# Fitting a helical minibinder to an acidic site with exposed aromatic rings

This site posed a mixed chemical problem: its hydrophobic side chains needed cover, while the aspartates and glutamates around them needed water or polar partners. The target was a halobacterial output domain-containing protein from Haladaptatus, possibly a single domain of it. Every structure and outcome here was computed, with nothing measured experimentally.

Target sequence: MKESTSSMPVEPANTQSRDSYERGIGSDESVCEAVVSAVMAAENADMDDLDPLYFVVDGDALERITSSDAVSSVAFDYLGYRVEVTGDSRVVLTPET

Starting binder: SRERRRLKETAIRISRSIVRKARALGLYDIAEKYYNLGKEVRENEELTVEDLYEIVKDQQRMLFKLEYLARQQ

Predicted complex (target, then binder):
Amino acid sequence: MKESTSSMPVEPANTQSRDSYERGIGSDESVCEAVVSAVMAAENADMDDLDPLYFVVDGDALERITSSDAVSSVAFDYLGYRVEVTGDSRVVLTPET
Amino acid sequence: SRERRRLKETAIRISRSIVRKARALGLYDIAEKYYNLGKEVRENEELTVEDLYEIVKDQQRMLFKLEYLARQQ
Repeated sequence: MKESTSSMPVEPANTQSRDSYERGIGSDESVCEAVVSAVMAAENADMDDLDPLYFVVDGDALERITSSDAVSSVAFDYLGYRVEVTGDSRVVLTPET
Repeated sequence: SRERRRLKETAIRISRSIVRKARALGLYDIAEKYYNLGKEVRENEELTVEDLYEIVKDQQRMLFKLEYLARQQ
């Protein structure tokens, strides 16, 4: 009988990274706002609790490049996520571990 | 500090963007406010990293508002 359980802590059944999170970019928001909103949702955090996106990217440049029909996606790192903005107006977050 | 310099340069860059967007929308009081904020950031050597961080947060919120207003046209 194993009452003194010096055994390992019970781990979750899955040790893999979290799955990607995805949302569309609304017509009433910019690409930069959609990216910040996606991280707010993933972190369950307010905007004031997050480092500003503009600290890691030039938001005006991001808007310009993602509006080009020749660009299939743009990717960068923000707050522990790989962020991808796709040409079909979606934001994809992949947790980095 | 390197982070302070980075935040300062960021705040100055964003102030110019806000001024340009606000003026394009005819929001001259907003443009003047953020022009003066950019000047304060350049000239006030006593602003701390935390001060600059809070300034950049405010600037980001204003950019999102201006971009929203631009889309309402």

The binder met the target with its first and third helices. Each variant was compared with the baseline, the best design up to that point.

## Isoleucine in place of Gln60

The binder's Gln60 lay against target Pro52 and Tyr54 and hydrogen-bonded to the backbone of Leu53. Isoleucine was predicted to destabilize the complex severely. No reliable binding arrangement emerged, perhaps because a branched hydrocarbon could not supply that hydrogen bond.

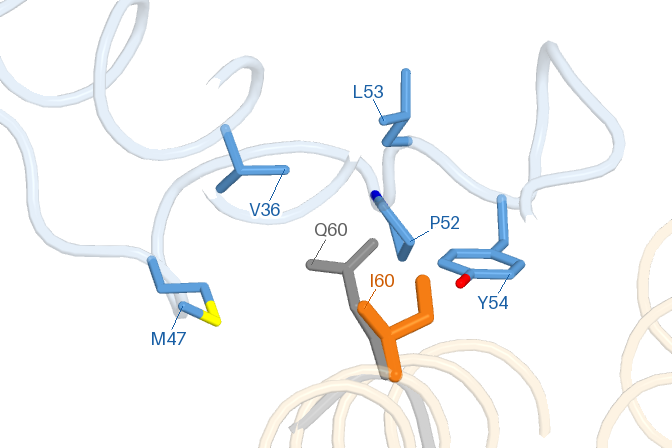
Isoleucine (orange) in place of Gln60 (gray), overlaid on the baseline pose, with target Pro52, Leu53 and Tyr54 in blue. Each close-up shows one of several predicted models, with close polar atoms joined by dashes; the text counts only contacts that most of the models share.

## Arginine in place of Tyr53

Binder Tyr53 touched target Asp51 and Pro52, forming a hydrogen bond with the aspartate. Arginine left predicted binding about the same and was not kept. Its salt bridge to Asp51 may have offset the loss of the ring's packing.

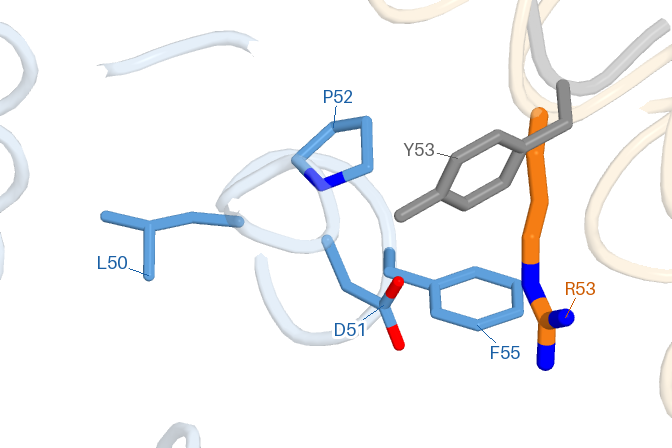
Arginine in place of Tyr53, beside target Asp51 and Pro52.

## Lysine in place of Arg61

Arg61 of the binder formed a salt bridge with target Asp48. The lysine variant was far inferior by the score and could not be placed with confidence. Since the charge was preserved, arginine's reach or its forked hydrogen-bonding group probably mattered.

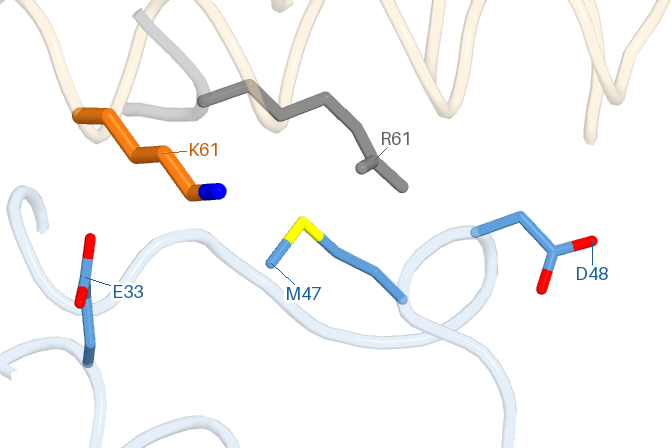
Lysine in place of Arg61, with target Glu33, Met47 and Asp48.

## Valine in place of Ile14

On the binder's first helix, Ile14 rested against target Tyr54. Valine was computed to be highly favorable and entered the baseline. It kept that contact, while binder Thr10 gained packing with Tyr54, and binder Tyr53 and Val56 reached target Phe55. Removing one carbon may have let both helices settle closer to the rings.

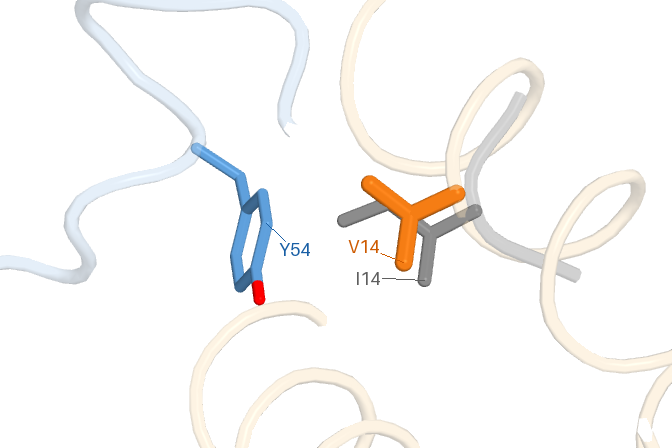
Valine in place of Ile14, next to target Tyr54.

## Glutamine in place of Lys57

Binder Lys57 hydrogen-bonded to the backbone of target Asp48 and touched Pro52. Glutamine was predicted to improve binding and was carried forward. Both interactions persisted, and binder Gln60 now reached target Met47. A small shift in packing may have contributed, though the contacts gave no clear cause.

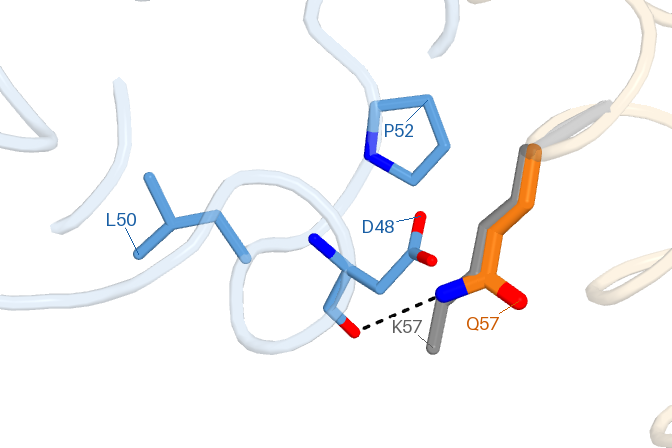
Glutamine in place of Lys57, near target Asp48, Leu50 and Pro52.

## Tyrosine in place of Leu63

The binder's Leu63 made hydrophobic contact with target Tyr54. Tyrosine here was computed to be strongly unfavorable, although it retained that contact and added packing and a hydrogen bond with target Asp60. Those gains did not explain the result, but the larger ring may have crowded the site or stripped water from the carboxylate.

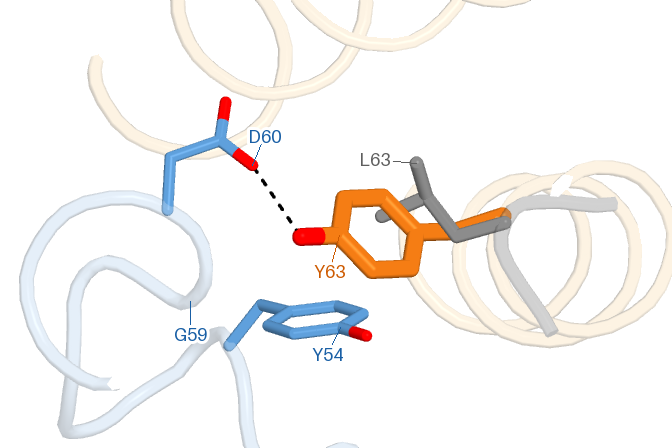
Tyrosine in place of Leu63, with target Tyr54, Gly59 and Asp60.

## Arginine in place of Leu7

Binder Leu7 leaned on target Phe55. Substitution with arginine was predicted to stabilize the complex greatly, and this variant became the baseline. Arginine still covered Phe55, and binder Phe64 gained contact with target Tyr54. A positive side chain able to lie along a ring plausibly suited this acidic surface, although no new salt bridge appeared.

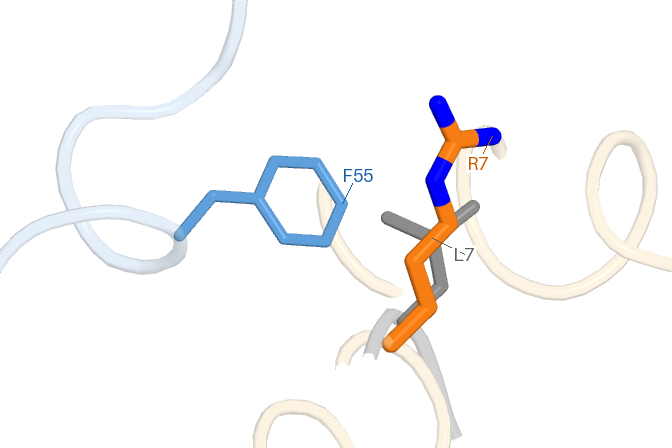
Arginine in place of Leu7, beside target Phe55.

## Arginine in place of Ser17

Ser17 of the binder hydrogen-bonded to target Asp60. With arginine, the design was far inferior by the score. The new residue formed a salt bridge with Asp60, touched target Gly59 and bonded to its backbone. However, binder Lys21 lost its own bridge to Asp60, and binder Arg13 lost a hydrogen bond to the target's Tyr54 backbone. The long side chain seemingly disrupted an established polar network.

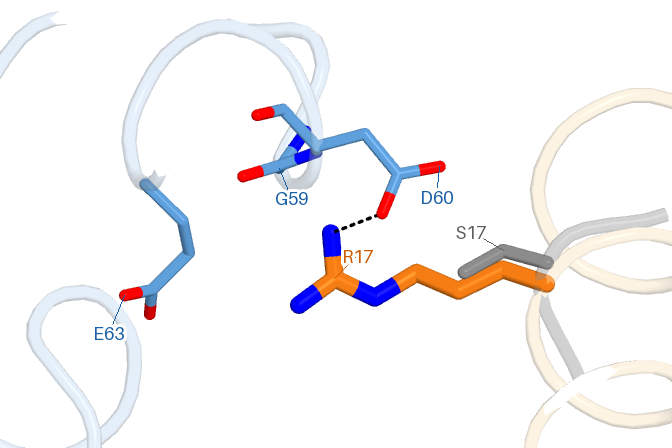
Arginine in place of Ser17, near target Gly59, Asp60 and Glu63.

## Valine in place of Phe64

Binder Phe64 spanned target Cys32, Glu33, Val36, Met47 and Tyr54. Valine was predicted to impair binding. Only the Met47 contact survived, suggesting that valine was too short to cover this broad, largely nonpolar patch.

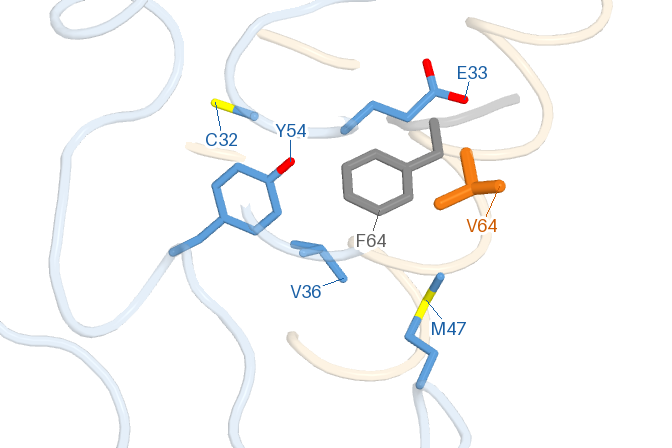
Valine in place of Phe64, with target Cys32, Glu33, Val36, Met47 and Tyr54.

## Lysine in place of Gln57

In this baseline, binder Gln57 touched target Pro52 and hydrogen-bonded to the backbone of Leu50. Restoring lysine was computed to be roughly neutral, so glutamine stayed. Lysine bonded to the target's Asp48 backbone and lay against Asp48 and Pro52. Glutamine's earlier advantage therefore seemed uncertain, or dependent on the rest of the sequence.

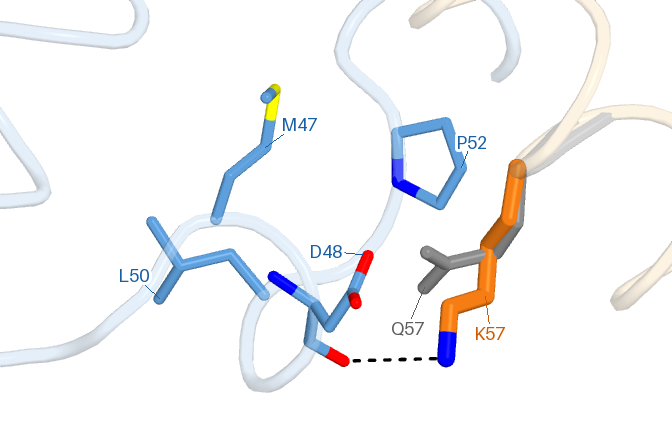
Lysine in place of Gln57, near target Asp48, Leu50 and Pro52.

## Methionine in place of Val56

The binder's Val56 sat against target Pro52 and Phe55. Methionine was predicted to destabilize the complex markedly. It touched only Phe55, while target Tyr54 lost its packing with binder Gln60 and Phe64 and its backbone bond to binder Arg13. The extra length may have pushed the binder out of position.

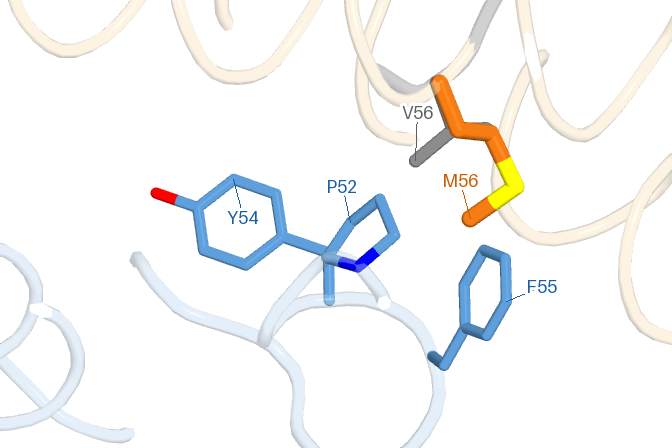
Methionine in place of Val56, with target Pro52, Tyr54 and Phe55.

## Isoleucine in place of Thr10

Binder Thr10 contacted both target Tyr54 and Phe55. The isoleucine variant was comparable by the score and was not adopted. It kept only the Phe55 contact, and binder Arg13 lost its bond to the Tyr54 backbone. Losing that bond was thus unlikely to explain the earlier large penalties by itself.

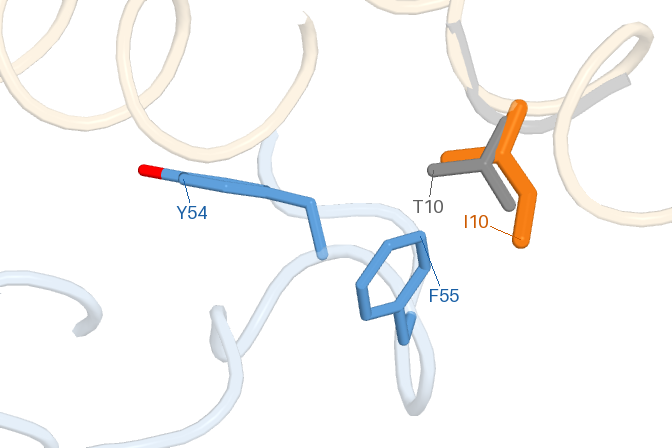
Isoleucine in place of Thr10, beside target Tyr54 and Phe55.

## Tyrosine in place of Val56

This substitution put an aromatic ring where binder Val56 met target Pro52 and Phe55. It was computed to be highly unfavorable, and the binder's placement became uncertain. Together with the methionine result, this suggested a space too tight for large side chains.

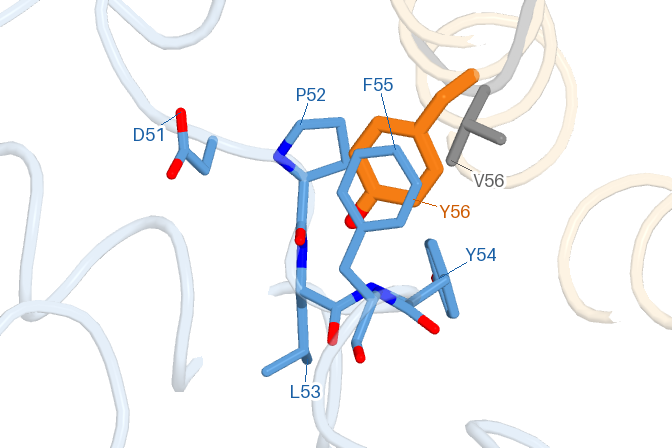
Tyrosine in place of Val56, overlaid on the baseline pose near target Pro52 and Phe55.

## Histidine in place of Arg71

Binder Arg71 lay along target Asp28 and Glu29, hydrogen-bonded to the Asp28 backbone and formed a salt bridge with Glu33. Histidine made little difference to predicted binding, and the baseline kept arginine. Only the packing remained, so the polar links probably added little, as is common where water competes for them.

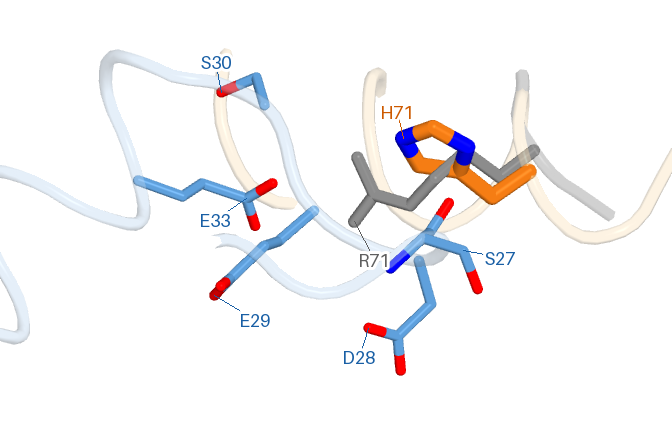
Histidine in place of Arg71, with target Asp28, Glu29 and Glu33.

## Alanine in place of Gln60

Binder Gln60 now nestled among target Met47, Pro52 and Tyr54, still bonded to the Leu53 backbone. Alanine was predicted to impair binding severely and yielded no dependable model of the complex. Like isoleucine, it lacked glutamine's reach and terminal amide, both of which the site probably required.

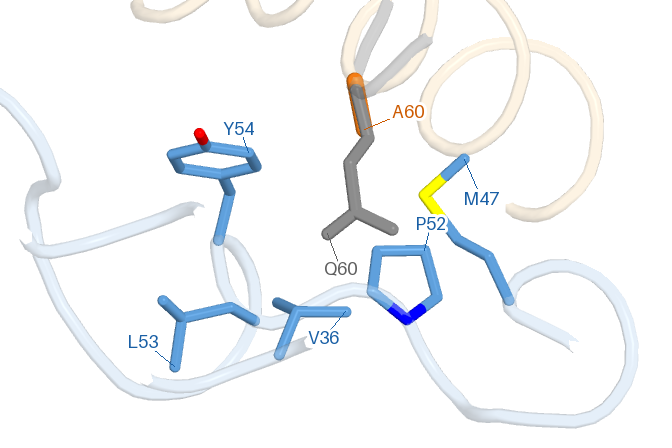
Alanine in place of Gln60, overlaid on the baseline pose near target Met47, Pro52, Leu53 and Tyr54.

## Tyrosine in place of Val14

Val14 of the binder touched target Tyr54. Tyrosine was far inferior by the score, with no trustworthy binding geometry. Valine had ranked above isoleucine and now above tyrosine, consistent with limited room beside the target's ring.

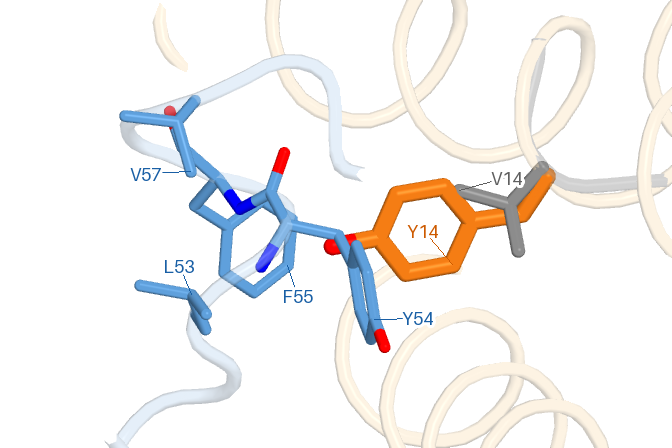
Tyrosine in place of Val14, overlaid on the baseline pose near target Tyr54, Phe55 and Val57.

## The design with Arg7, Val14 and Gln57

The best design carried arginine in place of Leu7, valine in place of Ile14 and glutamine in place of Lys57. It was far superior to the start by the score, and its interface was predicted with confidence.

Final binder: SRERRRRKETAIRVSRSIVRKARALGLYDIAEKYYNLGKEVRENEELTVEDLYEIVQDQQRMLFKLEYLARQQ

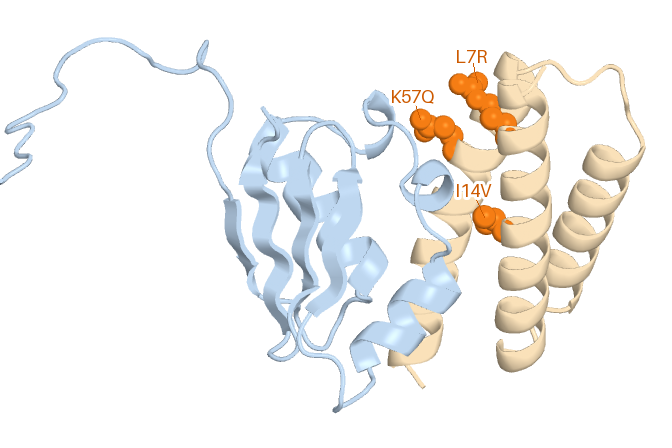
The final complex, with the target pale blue, the binder pale orange and the side chains changed from the start as orange spheres.

## What the target wanted from a binder

The predictions favored a close fit around target Pro52, Tyr54 and Phe55, with compact valines at binder positions 14 and 56, leucine at 63 and arginine at 7. They also favored glutamine at 60 to reach the target's Leu53 backbone, arginine at 61 opposite target Asp48, and phenylalanine at 64 across the patch around target Val36 and Met47. Near target Asp60, the preferred binder arrangement was a small Ser17 alongside Arg20 and Lys21.

Binder positions 10, 53 and 71 each tolerated the one alternative tried, as did 57 in the final background. The predictions argued against extra bulk at 14, 17, 56 or 63, a small residue at 64, nonpolar replacements at 60 and lysine at 61. Even on this acidic surface, added positive charge appeared useful only where the side chain also fit among its neighbors.